Mutating a minibinder against a betaproteobacterial OmpA family protein

A lone phenylalanine stood out at this site on an OmpA family protein from Betaproteobacteria, the only aromatic residue in a surface built from a strand, a helix and nearby loops. Every structure here was modelled, and every verdict on binding was a prediction drawn from the modelled interface, with nothing measured.

The target, possibly one domain of the protein: MKQLMLYGLVCGLLLGCAGNRARTLDPAVQAAQEKAAAEKAVLEKKIETNMAIDPNFIPFQKLSPKLDDIGKGQLLRLLPRLKASKAIVVRGYCYRGDIGNAKAASQARAVEVKDFMTKAGIPENHITVRFDTGRKLHGVQLHYK

The starting 68-residue binder: DEDDEVLKLILKGTRDQKMYVHMNYFKEMYKDILEKLARGQDDEEVKEEIRALIKLMTDFFEEMAAEQ

Predicted structure:
């Protein structure tokens, strides 16, 4: 008798709360969820666009050493192939005709990609960092076997 | 490239390598801005570079703190 009454009270409270929230979804919450889904779709399209051009080239913005969400998403899609390799070259690109600190930028970009890869479980001794400031490129090129 | 091999020998962990290359990038960007100011350049290009440096440094230190 006591146990049944307690369970009925608890179930009623949980069902009431869950039912009300499910039946009357807050329009602001729904709008935020739709915006998040749209932002994710835009991100995935940009990743697919980059990979259609060259899956092994991770673009960077001209004045930034930061690995952004597009680049991270591209690297995530490459992880199975990168994990299967024992020799990966990560070559940072920053054109010296575009900025005065191109060597520093190319090194920072390559190390950003290496850091992502090691955090994803790729052994450090599989990864070699290189840089290039001669080509009109901004990003990181991957070479692996 | 010799620079990659030197980075390996001097910096043993990826976090240390990341810190070193970003600090060097910020230093070089700061030096470029100072040279432009010393030449008397005071235009929107220099102002944007100052804003970019501040934002890049702020974002980087927040990222490194969050990784703790």
């Amino acid at each position: 008798m006591k146990q049944l009454m307690l369970y009925g009270l608890v179930c009623g409270l949980l069902l009431g709360c869950a039912g009300n929230r499910a039946r009357t979804l807050d329009p602001a919450v729904q709008a935020a969820q739709e915006k998040a889904a749209a932002e994710k779709a835009v991100l995935e399209k940009k990743i697919e666009t980059n990979m259609a051009i060259d899956p092994n080239f991770i673009p960077f913005q001209k004045l930034s050493p930061k690995l952004d969400d597009i680049g991270k998403g591209q690297l995530l899609r490459l992880l199975p192939r990168l994990k299967a390799s024992k020799a990966i070259v990560v070559r940072g690109y920053c054109y010296r005709g575009d900025i005065g600190n191109a060597k520093a930028a190319s090194q920072a970009r390559a190390v950003e990609v290496k850091d992502f890869m090691t955090k994803a479980g790729i052994p450090e001794n599989h990864i070699t960092v290189r840089f290039d400031t001669g080509r009109k490129l901004h990003g990181v090129q991957l070479h692996y076997k | 490239d010799e620079d990659d091999e030197v980075l390996k020998l001097i910096l043993k962990g990826t976090r240390d390598q990341k810190m070193y290359v970003h600090m060097n990038y910020f230093k070089e960007m700061y030096k470029d801005i100072l040279e432009k100011l010393a030449r008397g350049q005071d235009d929107e290009e220099v102002k944007e570079e100052i804003r970019a440096l501040i934002k890049l440094m702020t974002d980087f230190f927040e990222e490194m703190a969050a990784e703790q």

The binder's acidic N-terminus lay by the target strand carrying Val129, Arg130 and that phenylalanine, Phe131. Its first helix ran along the target helix from Ala104 to Asp115, and its second reached the target's Pro65. Each step mutated the parent sequence, meaning the best design up to then, and was compared with it.

1. With T14S, the complex was predicted to form about as readily as before. Thr14, at the start of the binder's first helix, had rested against the target's Asp115 and hydrogen bonded to Glu124. Serine gave up those contacts but hydrogen bonded to Asp115, suggesting that a small hydroxyl side chain could find either acid. The parent sequence kept its threonine.

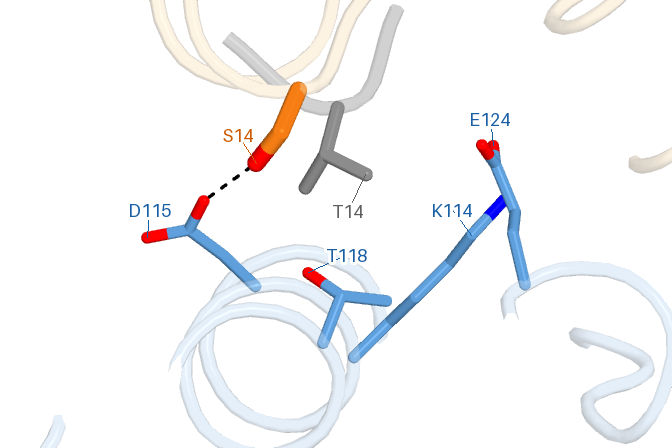
T14S near the target's Lys114, Asp115, Thr118 and Glu124, with the old side chain gray, the new one orange and target residues blue. The close-ups each come from a single predicted structure, whose polar contacts are dashed; some don't hold up in repeat predictions, and the text doesn't count them.

2. According to the prediction, M29S bound far better than the parent sequence. Met29, in the first helix, had only grazed the target's Asn101, whereas serine hydrogen bonded to it. A short polar group probably suited this loop amide better than a long, greasy one. The binder's Glu28 also settled against the target's Ala104, and its Thr14 against Lys114. M29S was carried forward.

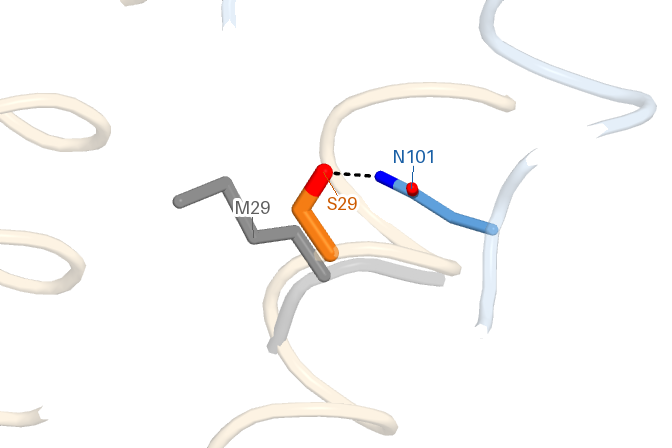
M29S beside the target's Asn101.

3. T14V sharply weakened predicted affinity and was dropped. The variant could not be placed on the target with confidence, so its contacts were unknown. Valine is nearly the shape of threonine, with a methyl in place of the hydroxyl. Since serine had been tolerated, the likeliest reading was that the hydroxyl mattered beside the target's Asp115 and Glu124.

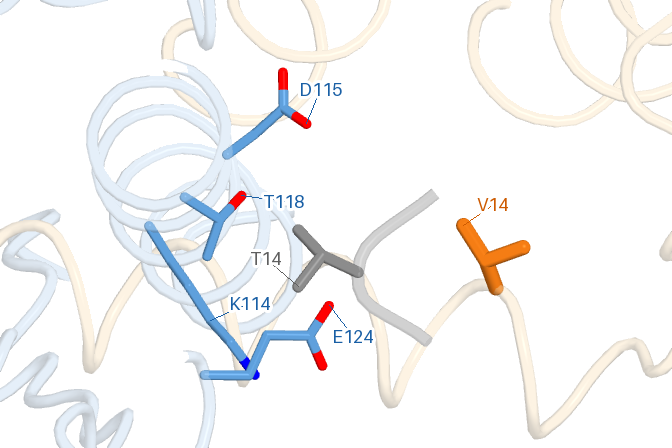
T14V laid onto the earlier design's pose, with the target's Lys114, Asp115, Thr118 and Glu124.

4. What Q17D+D32L did was greatly reduce modelled binding. Gln17, in the first helix, had hydrogen bonded to the target's Lys114, but the shorter aspartate merely brushed Val111. Leu32 lay against the target's Gly100 and Asn101, where Asp32 had made little contact. The binder's N-terminus also lost its links to Val129 and Arg130. Glutamine's reach may have been missed, though neither mutation was tested alone, and both were discarded.

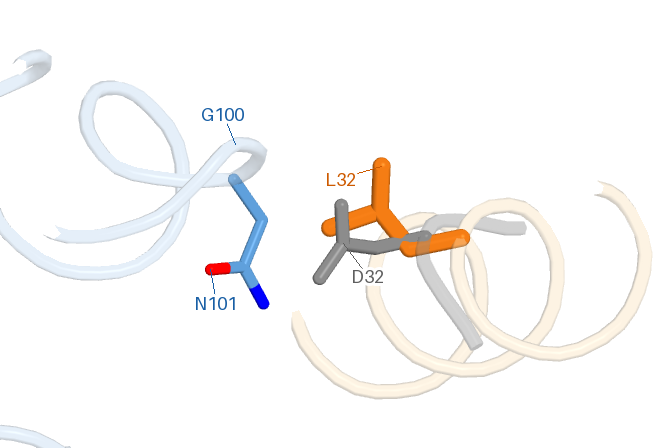
D32L beside the target's Gly100 and Asn101.

5. For N24L+D32H, the computed effect on binding was unfavorable. Leu24, in the first helix, sat against the target's Ala104, which Asn24 had only skimmed, while His32 lost even the aspartate's faint contact with Gly100. These small changes did not explain the decline or say which mutation caused it. The parent sequence stood.

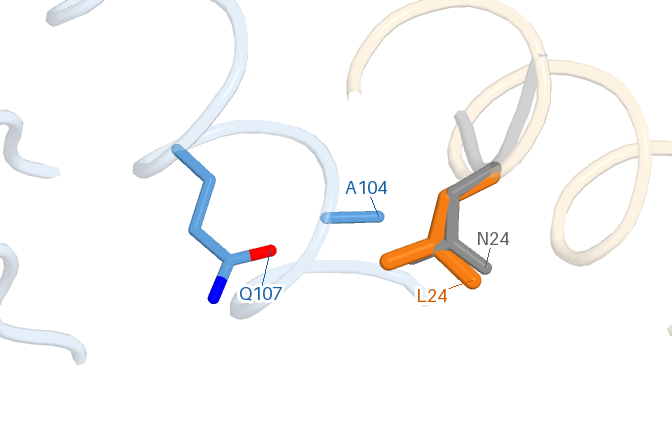
N24L near the target's Ala104 and Gln107.

6. The G13R variant probably bound about equally well, by the prediction, and was not kept. An arginine in the loop before the binder's first helix might have paired with the target's Glu124, but it stayed as marginal a contact as the glycine. The salt bridge from the binder's Asp1 to the target's Arg130 disappeared without evident cost.

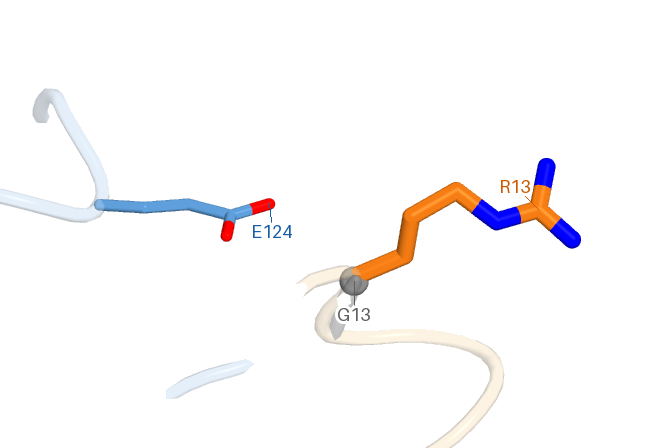
G13R near the target's Glu124.

7. With D4Y, the complex was expected to form as readily as the parent's. Asp4, in the binder's short strand, had touched the target's Thr128 and Val129 and hydrogen bonded to the Val129 backbone. Tyrosine stayed against Val129 and hydrogen bonded to Lys114 instead. This looked like an even trade, and the mutation was left behind.

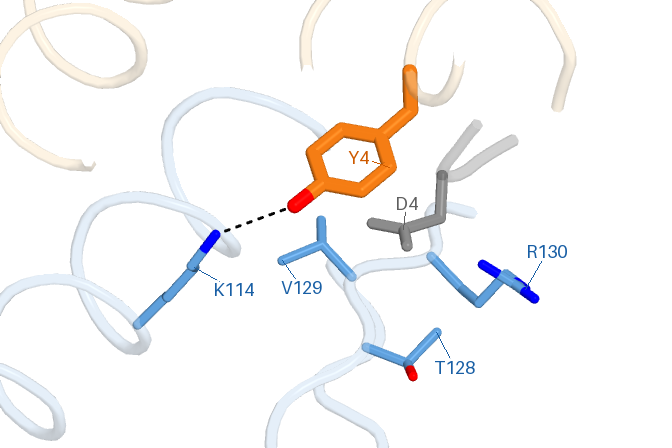
D4Y with the target's Lys114, Thr128, Val129 and Arg130.

8. The prediction put D1E level with the parent sequence, which was retained. Asp1 had formed a salt bridge with the target's Arg130, and the longer glutamate hardly met it. As step 6 had suggested, this ion pair at a presumably mobile chain end was worth little.

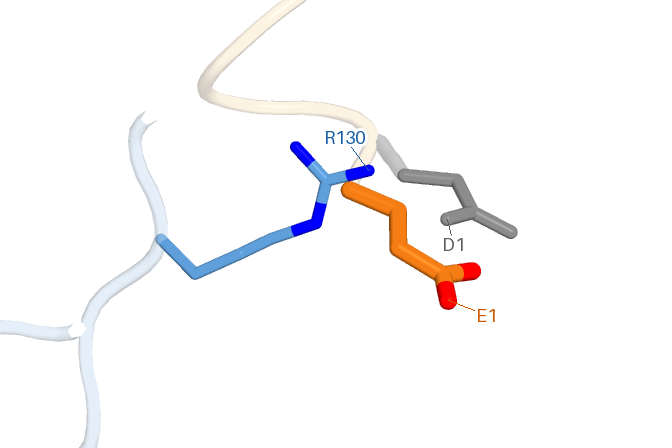
D1E beside the target's Arg130.

9. V21L+D32M left predicted affinity about where it was and was not adopted. Val21, in the first helix, had nestled against the target's Gln107, Ala108 and Val111; leucine kept Gln107 and Val111 but lost Ala108. Met32 covered the target's Gly100 and Asn101, much as Leu32 had. That cast some suspicion on Q17D in step 4, although the two mutations here could have offset each other.

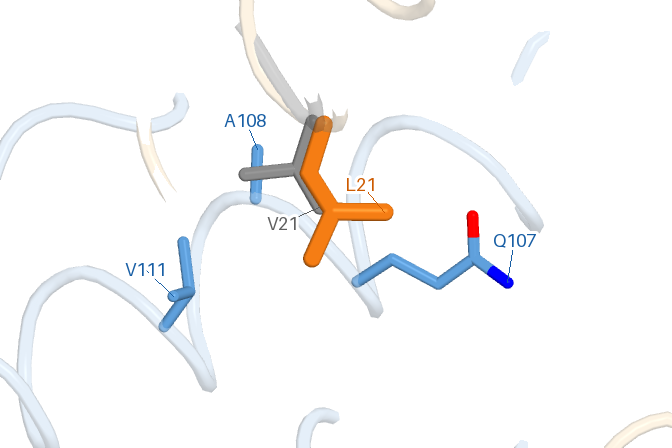
V21L against the target's Gln107, Ala108 and Val111.

10. The effect of T14A+D59Q was to reduce modelled binding, so the parent sequence stayed. Alanine lost Thr14's hydrogen bonds to the target's Glu124 and its contact with Lys114 and Asp115. Position 59, in the second helix, remained only just within reach of the target's Lys66, which gained a salt bridge to the binder's Glu63. The missing hydroxyl was the natural suspect, but D59Q could not be excluded.

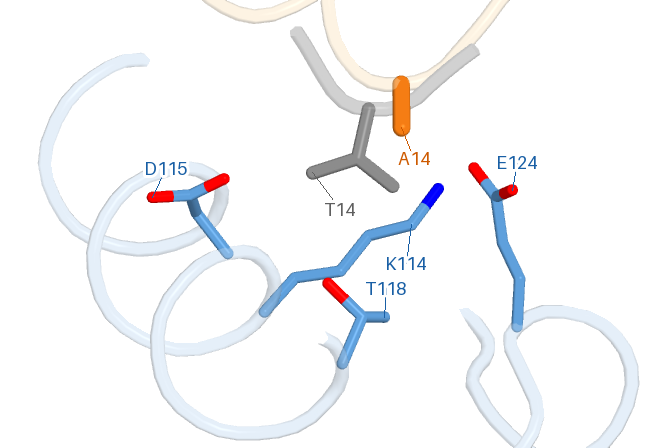
T14A with the target's Lys114, Asp115, Thr118 and Glu124.

11. For T14Y+E67V, the predicted effect on binding was strongly unfavorable, and the pair was rejected. Tyr14 leaned on the target's Asp115 but made none of threonine's hydrogen bonds, perhaps because its hydroxyl sat too far out. Val67, at the end of the second helix, escaped Glu67's likely repulsion from the target's Asp115 but forfeited a salt bridge to Lys119. N-terminal contacts with the target's Val129 and Phe131 also went, so the blame could not be divided.

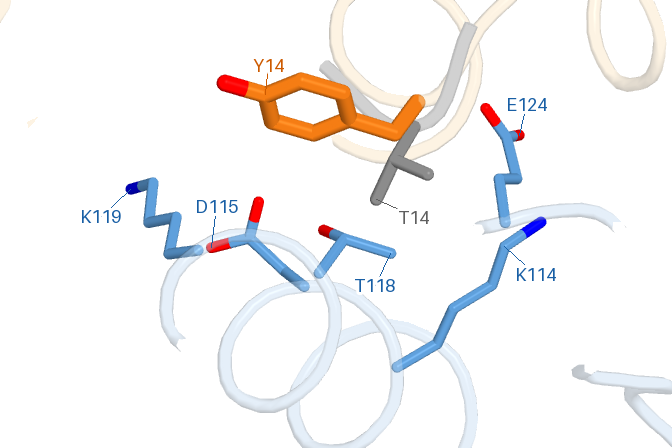
T14Y with the target's Lys114, Asp115, Thr118, Lys119 and Glu124.

12. The E28P variant was predicted to bind far worse and was set aside. Glu28 had lain against the target's Ala104, and the variant yielded no trustworthy arrangement of the complex. Proline lacks the backbone NH that a helix needs, so it plausibly distorted the stretch carrying the binder's Tyr25 and Ser29, both of which hydrogen bonded to the target.

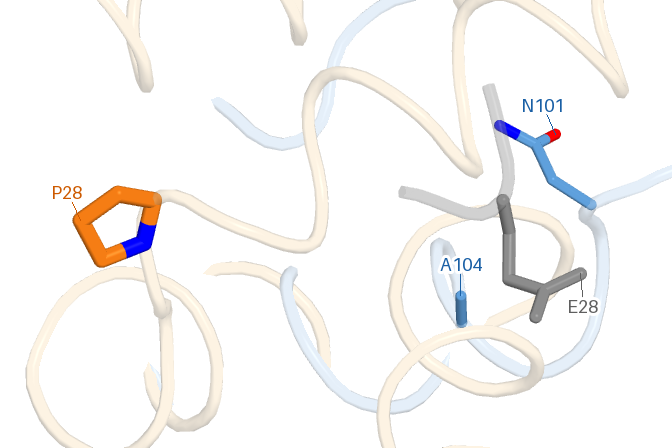
E28P laid onto the earlier design's pose, with the target's Asn101 and Ala104.

13. With E2D+D4N, the complex was predicted to form more readily. Glu2 had made no lasting contact, but Asp2 lay against the target's Phe131. Asn4 left Thr128 and Val129 for a hydrogen bond involving the backbone at Arg130. The binder's Glu5 now paired backbone to backbone with Phe131, and its Val6 rested on Arg130. The N-terminus seemed to have shifted into strand-like pairing with the target, though neither mutation could be credited alone. Both entered the parent sequence.

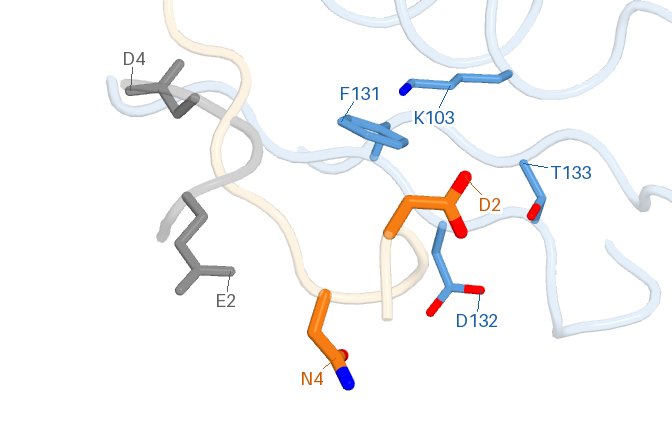
E2D+D4N with the old binder laid onto the new pose, near the target's Lys103, Phe131, Asp132 and Thr133.

14. According to the prediction, L56N bound better than the parent sequence, and it was carried forward. Leu56, in the second helix, had sat against the target's Pro65. Asparagine preserved that contact and added a hydrogen bond to the backbone of Leu63. Being similar in size to leucine, it could apparently fill the same space while satisfying an exposed polar group in the loop. The binder's Leu7 also gained contact with the target's Phe131.

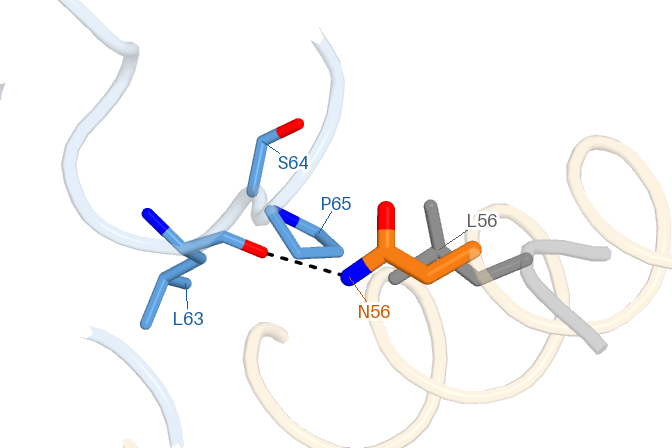
L56N beside the target's Leu63, Ser64 and Pro65.

15. E5Q left computed affinity essentially unchanged and was not taken up. Glu5 had lain against the target's Phe131 and paired with its backbone, whereas Gln5 only brushed Arg130. Other N-terminal contacts loosened too, while the binder's Gln17 gained a hydrogen bond to the target's Glu124. That gain may have compensated, but the contacts did not clearly explain the even result.

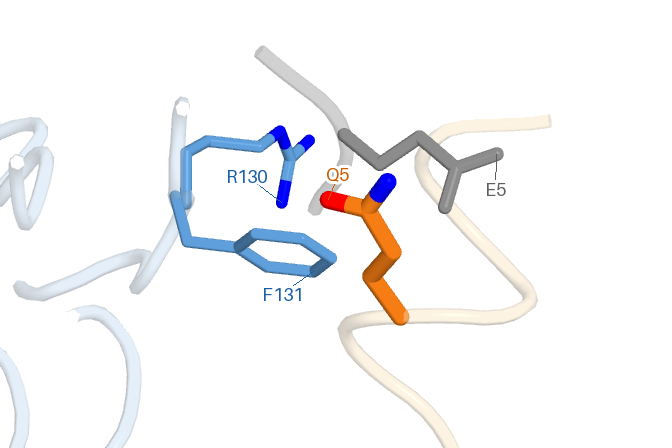
E5Q with the old binder laid onto the new pose, near the target's Arg130 and Phe131.

16. What D3E+K47R did was boost predicted binding. Asp3 had formed a salt bridge with the target's Arg96 and hydrogen bonded to Thr133, but sat near the like-charged Asp132. The longer glutamate kept the bridge and cleared Asp132. The binder's Asp2 took over at Thr133 through backbone pairing, and Asn4 gained a hydrogen bond to the target's Arg130, although Thr14 lost its bonds to Glu124. Position 47, in the second helix, had no stable target contact with either residue, making D3E the likelier but unproven cause. Both were kept.

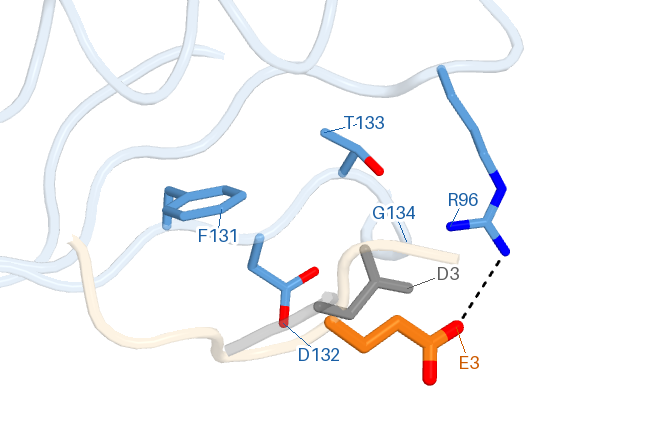
D3E with the target's Arg96, Phe131, Asp132, Thr133 and Gly134.

17. For Q17V+E28Q, the modelled effect on binding was heavily unfavorable, and the parent sequence was retained. Gln17 had hydrogen bonded to the target's Lys114 and Glu124; valine could do neither and scarcely reached Val111. Gln28 lay against the target's Ala104 just as glutamate had, while the binder's Asp2 lost its hold on Lys103 and Thr133. As in step 4, losing Gln17 accompanied a large drop, but again it was not isolated.

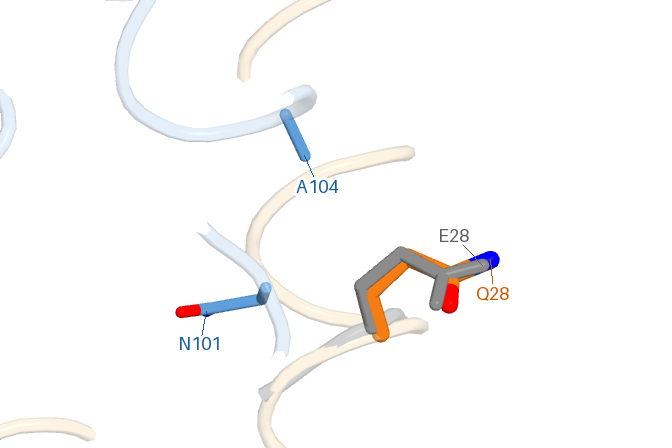
E28Q near the target's Asn101 and Ala104.

The best design overall came from step 16 and carried E2D+D3E+D4N+M29S+K47R+L56N. It was predicted to bind far better than the starting design, with a confidently modelled interface.

Its sequence: DDENEVLKLILKGTRDQKMYVHMNYFKESYKDILEKLARGQDDEEVREEIRALIKNMTDFFEEMAAEQ

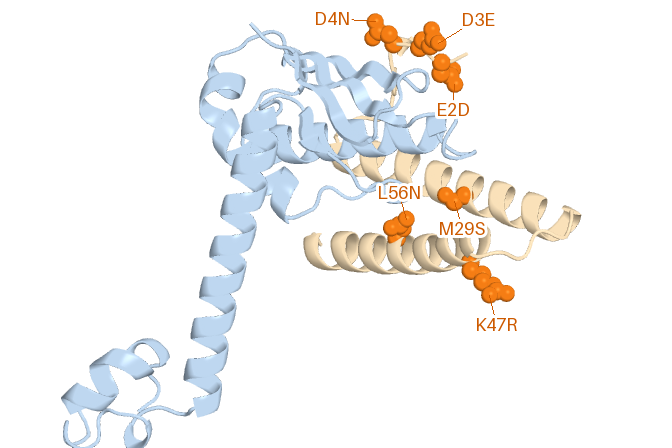
The whole final complex, with the target pale blue, the binder pale orange and side chains that differ from the start as orange spheres.

Along the target helix, the predictions favored a small hydroxyl residue at binder position 14, which ended up hydrogen bonded to Asp115 and Thr118, and probably a long amide at 17 to reach Lys114 and Glu124. The binder's Lys18 and His22 met the target's acidic Glu112, its Val21 covered Ala108 and Val111, and its Tyr25 spanned Pro65, Ala104 and Ala105 while hydrogen bonding to the Leu63 backbone. Of these four, only Val21 was varied, so their roles rested mainly on the structures.

At the target's loops, the predictions favored compact polar side chains: serine at binder position 29 for Asn101, and asparagine at 56 for the Leu63 backbone. Along the target strand, they favored an N-terminus pairing with the backbone from Val129 to Thr133, with the binder's Asp2 and Leu7 against Phe131, Glu3 bridging to Arg96, and Asn4 bonding to Arg91 and Arg130.

The predictions argued against valine at binder position 14 and proline at 28 and, less directly, against alanine or tyrosine at 14 and shorter side chains at 17. Adding a charge at 13 or bulk at 21 and 32 brought no predicted gain.